Swaps in an antibody Fv against a Halomonas DUF2835 protein

The target, a DUF2835 domain-containing protein from Halomonas, possibly one domain of it: MHSIDVILHLSVTECLAYYEGRYDNVRARSVDGRWVVFPAHAVQRVVGHEGVHGVFRITFTDQGRFHHIVPLNRY

The starting Fv, numbered sequentially along each chain: VH: QVQLTESGPGLVAPSQSLSITCTVSGFSLTSNFDHWVRQPPGKGLEWLVVIRKNRPNGYNSALKSRLSISKDNSKSQVFLKMNSLQTDDTAMYYCARTASMAYWGQGTTLTVSS VL: DIELTQSPATLSVTPGDSVSLSCRASQSVRIFLHWYQQKSHESPRLLIKYASMSVSGIPSRFSGSGSGTDFTLSINSVETEDFGMYFCQQGYDPPPTFGGGTKLEIK

Predicted complex (target, then binder):
């Protein structure tokens, strides 16, 4: 298991486009400044009525598959 | 405008197999979600199966061993197969389209009877 | 599987009344909860998607609210054409599941 912290700012409309299959992957900036690509279905785990905003920790299996996403405290 | 139309055998004996076709007509849409849903007479809705673009099919866990779904985009058709039919498989069978099931067919009745 | 519990099972009202129908999920479905109407001998019709989003062609007297586990469909000033069955459905985790339905009937 390994993790990376990413910054997300997605409207609810953008989140629903991912859920409805328009795109398979999300591209986001990590806290340490790198680009990260992860499966679009991760977004549905954290979306609310205002979309997804803030810093999130994404964990991957040792094989590099998406495992888990959680919100981190906003600073 | 999009229309979905189910066609199937109507009456089938127990232990036989069901094959139903959903044909999409009118305005053709690219779909990422195609579902089958059934409704026994006088009862609620039971989701059966989904075929999704670039993802594994999803199945009702209690029925998975008896269900298959496939799709022919060139003919705008979605197919349901269900094996080992029993009388309690008697229901209206619907196809539905999109993640929020925004489009539904009129349904086709299956009666499983000797 | 995520279980959806709808209440009440039957709601008897007079046209012009305002009503609320409840759907409760056994675990969070976030906003991935949809509402359908089904009249006698008809296919289901999508009323509200993603808990609260309007659907083109649906009268504005229908509205939805909630997120997580508790959801409400509201009908402001019920009309005679509104009588029938109402179902919620979650699309959060496979398999998608439906609630057992609420029958809206004339008092």

All structures and outcomes here were computed, and none was confirmed by experiment.

1. The first variant put tyrosine in place of light Ile31, leucine in place of light Ser52 and tryptophan in place of light Tyr92. Ile31 had rested on target Val47, Gly48 and His49, Ser52 had grazed His49, and Tyr92 had lain against Gln44 and Arg45. Predicted affinity was far lower than for the starting design, which remained the incumbent. No reliable pose emerged, leaving crowding by the larger side chains only a guess.

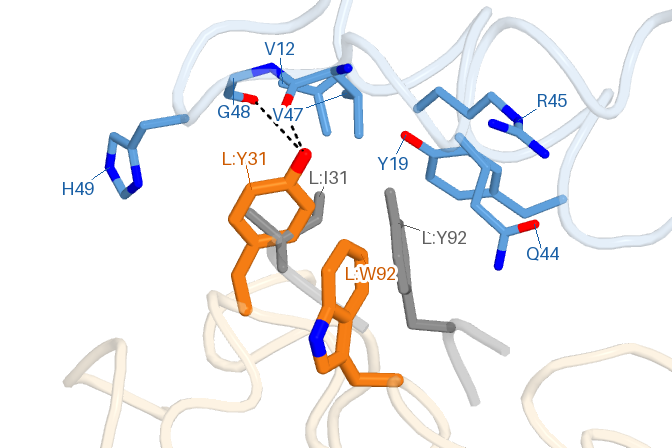
Light Ile31 to tyrosine and Tyr92 to tryptophan, old side chains gray and new orange, with target Gln44, Arg45 and Val47 to His49 in blue. Each close-up shows one of several predicted models, with close polar atoms joined by dashes; the text counts only contacts that most of the models share.

2. Tryptophan went in place of heavy Phe33, which had touched target Glu20. The swap was computed to be favorable and was kept. Trp33 covered target Tyr19 as well and hydrogen-bonded to the Glu20 backbone, so the indole's broader face and NH donor probably both helped. Heavy Asn32 lost its contacts, while heavy Arg55 bonded to the Tyr19 backbone.

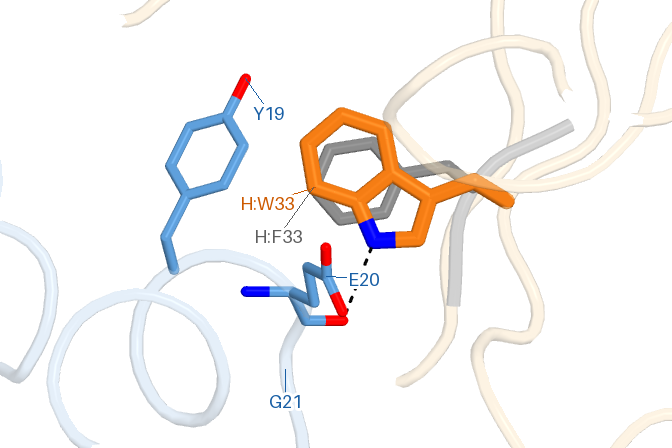
Heavy Phe33 to tryptophan, with target Tyr19, Glu20 and Gly21.

3. Glutamine was tried in place of light Arg30, which had leaned on target Arg45 and Val46 and hydrogen-bonded to the backbone of Val46 and Val47. Predicted affinity fell far below the incumbent's. Gln30 bonded only to the Arg45 backbone, probably lacking the reach and multiple donors that let arginine bridge neighboring carbonyls.

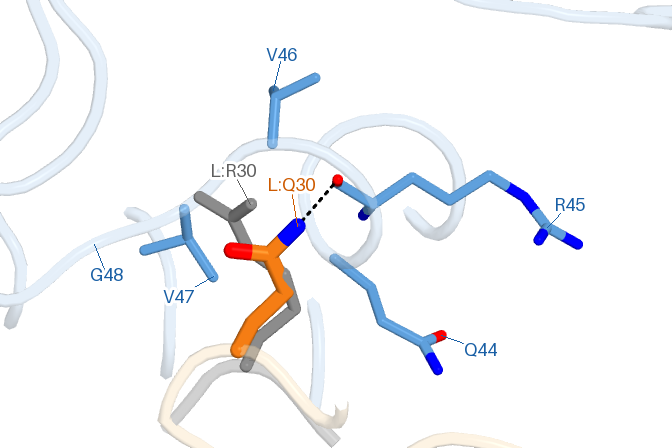
Light Arg30 to glutamine, with target Gln44 to Gly48.

4. This variant had serine in place of heavy Asn32, leucine in place of light Ser52 and phenylalanine in place of light Tyr92. Asn32 now had no stable contact, Ser52 skimmed target His49, and Tyr92 packed and hydrogen-bonded at Gln44 and Arg45. Predicted affinity was higher, and all three swaps entered the incumbent. Leu52 settled against His49, Phe92 gave up the Arg45 hydrogen bond but kept the rest, and Ser32 stayed clear. Added nonpolar contact may have helped, though no swap was isolated.

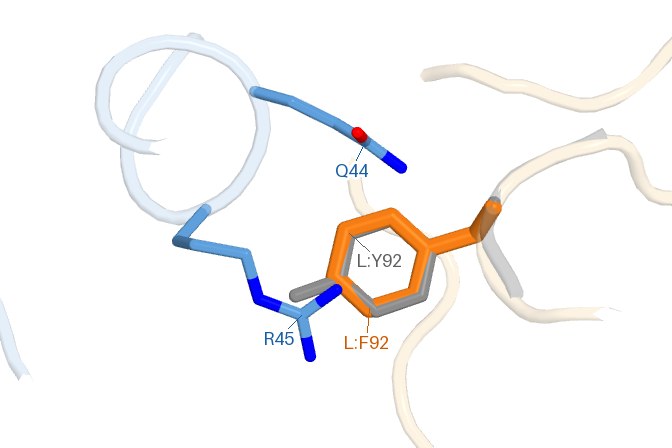
Light Tyr92 to phenylalanine, with target Gln44 and Arg45.

5. Next came leucine in place of heavy Thr30, lysine in place of light Phe32 and methionine in place of light Leu52. Thr30 had made no lasting contact, Phe32 had nestled among target Leu16, Tyr19, Gln44 and Val47, and Leu52 had met His49. The set was computed to be strongly unfavorable and yielded no trustworthy pose. A charge in Phe32's largely nonpolar niche was a plausible cause.

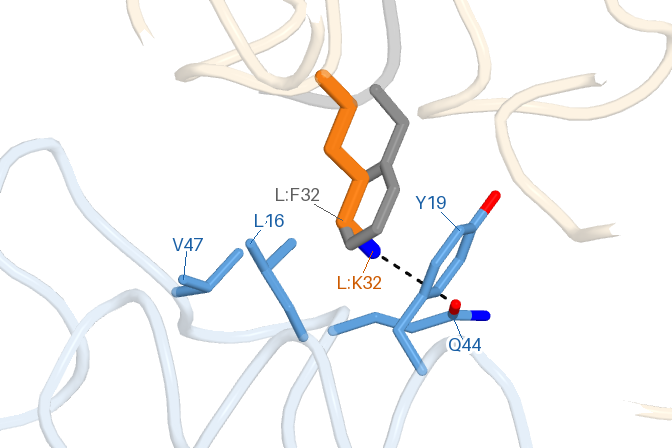
Light Phe32 to lysine, with target Leu16, Tyr19, Gln44 and Val47.

6. The light chain took asparagine in place of Ile31, isoleucine in place of Phe32 and glutamate in place of Ala51. The first two had together covered target Leu16, Tyr19, Gln44 and Val47 to His49, while Ala51 had brushed His49. Predicted affinity was much lower, and the pose was uncertain. Disturbing two adjacent hydrophobic contacts may have sufficed, whatever the glutamate did.

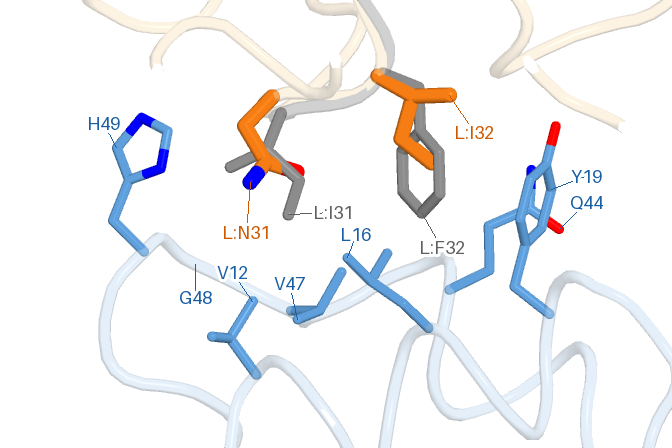
Light Ile31 to asparagine and Phe32 to isoleucine, overlaid on the earlier pose, with target Leu16, Tyr19 and Val47 to His49.

7. Another light variant carried tryptophan in place of Arg30, methionine in place of Phe32 and asparagine in place of Leu52. The originals had held, respectively, the target's Val46 and Val47 backbone, the niche beside Tyr19, and His49. The combination was computed to be highly unfavorable. Trp30 moved to target Val12, Leu16 and Val47 and bonded to the Gly48 backbone, Met32 retained only Leu16 and Tyr19, and Asn52 lost contact. Light Ile31 left its loop for Leu16, suggesting a shifted, poorer fit.

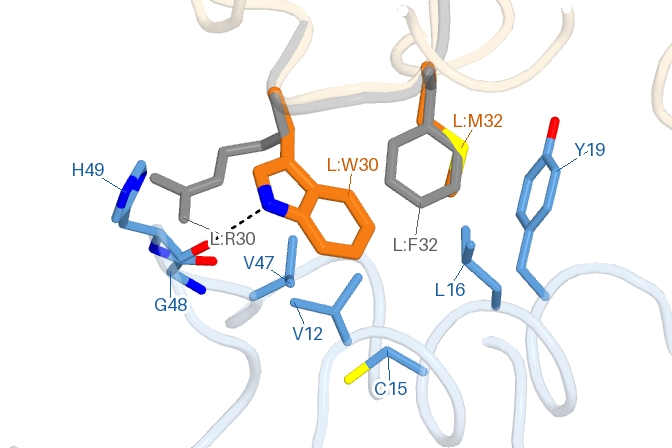
Light Arg30 to tryptophan and Phe32 to methionine, the old binder overlaid on the new pose, with target Val12, Leu16, Tyr19 and Val47.

8. Phenylalanine in place of light Ile31 was combined with leucine in place of light Tyr50 and tyrosine in place of light Phe92. Ile31 had lined the target's Val47 loop, Tyr50 had covered Leu16 and Tyr19 and hydrogen-bonded to Glu20, and Phe92 had faced Gln44 and Arg45. Predicted affinity dropped sharply, with no dependable pose. Since earlier designs had accommodated Tyr92, positions 31 and 50 were the likelier causes.

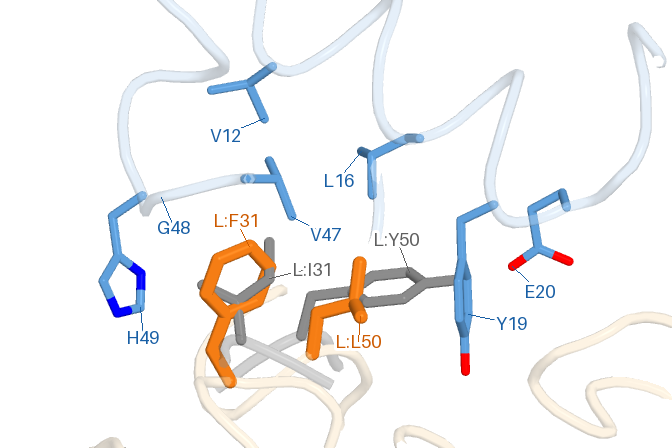
Light Ile31 to phenylalanine and Tyr50 to leucine, with target Leu16, Tyr19, Glu20 and Val47 to His49.

9. Here asparagine stood in place of heavy Ser31, isoleucine in place of light Arg30 and serine in place of light Phe92. Ser31 had grazed target Glu20 and Gly21, Arg30 had gripped the Val46 and Val47 backbone, and Phe92 had rested on Gln44 and Arg45. Predicted affinity was lower. Asn31 remained marginal, Ile30 touched Arg45 and Val47 without hydrogen bonding, and Ser92 made only backbone bonds. Light Phe32 also lost target Leu16. The missing arginine bonds and ring packing probably both mattered.

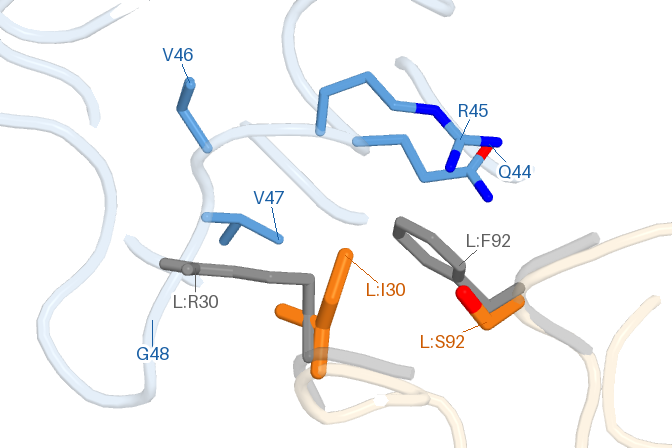
Light Arg30 to isoleucine and Phe92 to serine, with target Gln44 to Gly48.

10. Glutamine was put in place of heavy Ala102, which had no persistent target contact. Predicted affinity was essentially unchanged, and the incumbent stayed. Gln102 did not engage the target either.

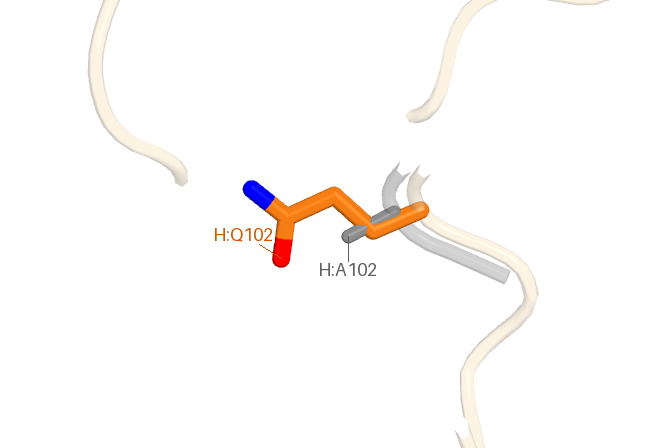
Heavy Ala102 to glutamine, with no target residue near enough to draw.

11. Phenylalanine went in place of light Pro96, also without a stable target contact. Predicted affinity rose, making this variant the incumbent. Phe96 itself stayed off the target, while heavy Arg55 traded its bond to the target's Tyr19 backbone for packing against His41. The contacts did not clearly explain the gain, though this position typically lies between the heavy and light domains and might have adjusted their fit.

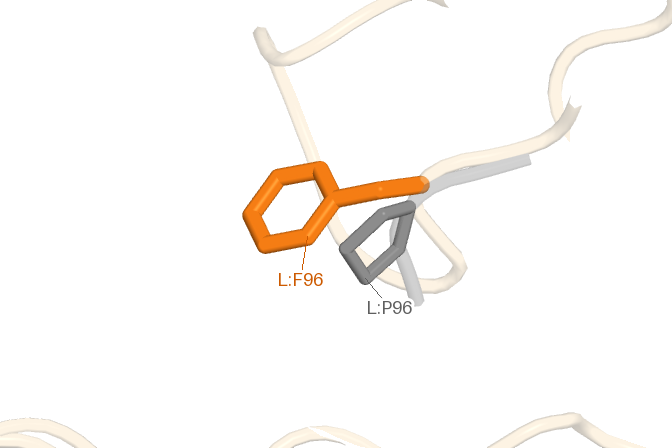
Light Pro96 to phenylalanine, with no target residue in range.

12. Arginine was tested in place of light Tyr50, the partner of target Leu16, Tyr19 and Glu20. Predicted affinity stayed about level, and the swap was not kept. Arg50 touched only Leu16, forming no salt bridge with Glu20, and light Met53 lost target Val12 and Leu16. New hydrogen bonds from heavy Asn54 to target Gly21, and from heavy Arg55 to Tyr19 and Gln44, may have compensated.

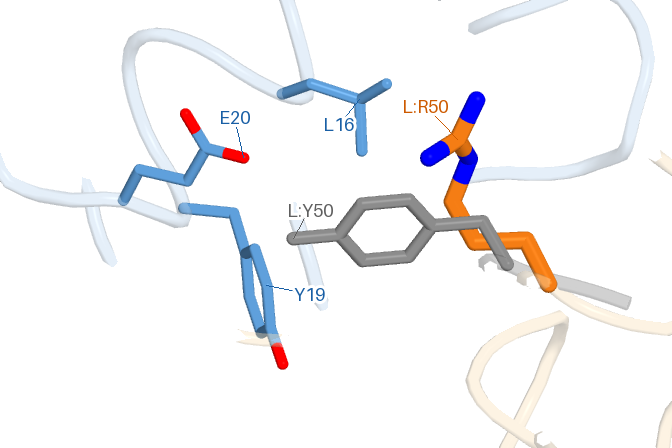
Light Tyr50 to arginine, with target Leu16, Tyr19 and Glu20.

13. Isoleucine was set in place of light Leu52, which had leaned on target His49. The swap was computed to be roughly neutral, so leucine remained. Ile52 made the same contact, suggesting that branching mattered little here.

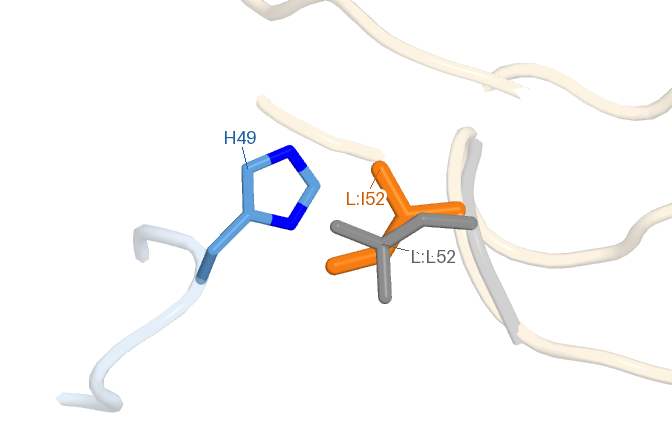
Light Leu52 to isoleucine, with target His49.

14. This variant brought leucine in place of heavy Arg55, leucine in place of light Phe32 and histidine in place of light Tyr50. Arg55 had touched target His41, Phe32 had filled its niche, and Tyr50 had spanned Leu16, Tyr19 and Glu20. Predicted affinity was far lower. Leu55 and His50 preserved their predecessors' contacts, but Leu32 lost target Leu16 and Val47. Heavy Trp33 also released target Glu20, and light Arg30 approached the like-charged target Arg74. Together these changes apparently outweighed a new salt bridge from heavy Lys53 to target Asp24.

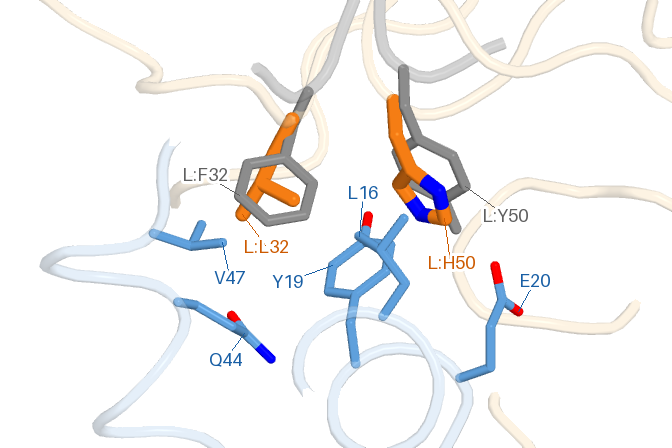
Light Phe32 to leucine and Tyr50 to histidine, with target Leu16, Tyr19, Glu20, Gln44 and Val47.

15. The light chain received lysine in place of Arg30, isoleucine in place of Met53 and phenylalanine in place of Asp93. Arg30 had bonded to the target backbone, Met53 had covered Val12 and Leu16, and Asp93 had formed a salt bridge with Arg45. The set was computed to be unfavorable. Lys30 and Ile53 made only glancing contacts and Phe93 no stable one, so any could have contributed. Positive charge alone did not reproduce arginine's bonds.

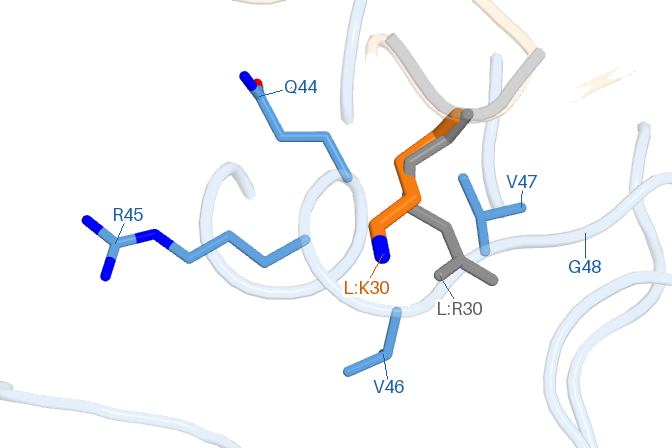
Light Arg30 to lysine, with target Gln44 to Gly48.

16. Leucine in place of light Tyr50 was tried alone, at the contact with target Leu16, Tyr19 and Glu20. Predicted affinity was lower than the incumbent's. Leu50 kept only Leu16, and light Met53 lost target Val12. Arginine had shed the same contacts, but here the heavy chain added only Ala99 packing against target Tyr19, probably too little to compensate.

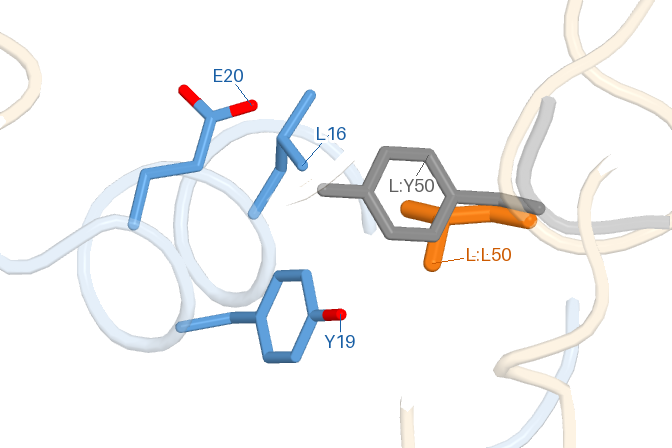
Light Tyr50 to leucine, with target Leu16, Tyr19 and Glu20.

The best design was variant 11, carrying heavy Ser32 and Trp33 and light Leu52, Phe92 and Phe96. Its interface was confidently modelled, and its predicted affinity was far higher than at the start.

Its sequence: VH: QVQLTESGPGLVAPSQSLSITCTVSGFSLTSSWDHWVRQPPGKGLEWLVVIRKNRPNGYNSALKSRLSISKDNSKSQVFLKMNSLQTDDTAMYYCARTASMAYWGQGTTLTVSS VL: DIELTQSPATLSVTPGDSVSLSCRASQSVRIFLHWYQQKSHESPRLLIKYALMSVSGIPSRFSGSGSGTDFTLSINSVETEDFGMYFCQQGFDPPFTFGGGTKLEIK

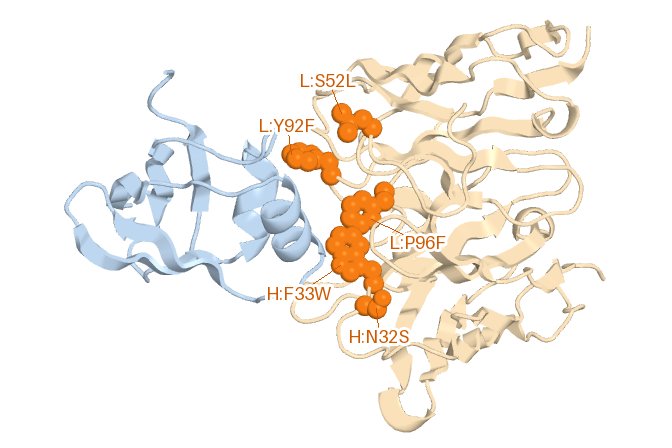
The final complex, target pale blue and binder pale orange, with side chains changed from the start as orange spheres.

For this target, the predictions favored aromatic rings around helical Leu16, Tyr19 and Glu20: tryptophan at heavy 33, phenylalanine at light 32 and tyrosine at light 50, where arginine broke even and leucine fell short. Along the target's Gln44 to His49 stretch, they favored arginine at light 30 for backbone hydrogen bonds, isoleucine at light 31, leucine or isoleucine at light 52 and phenylalanine at light 92. Light Asp93 opposite target Arg45 and light Met53 over target Val12 and Leu16 looked worth retaining, and light Phe96 helped without direct contact. The predictions argued against replacing light Arg30, Ile31 or Phe32: every variant that did so had lower predicted affinity, although only Arg30 was tested alone.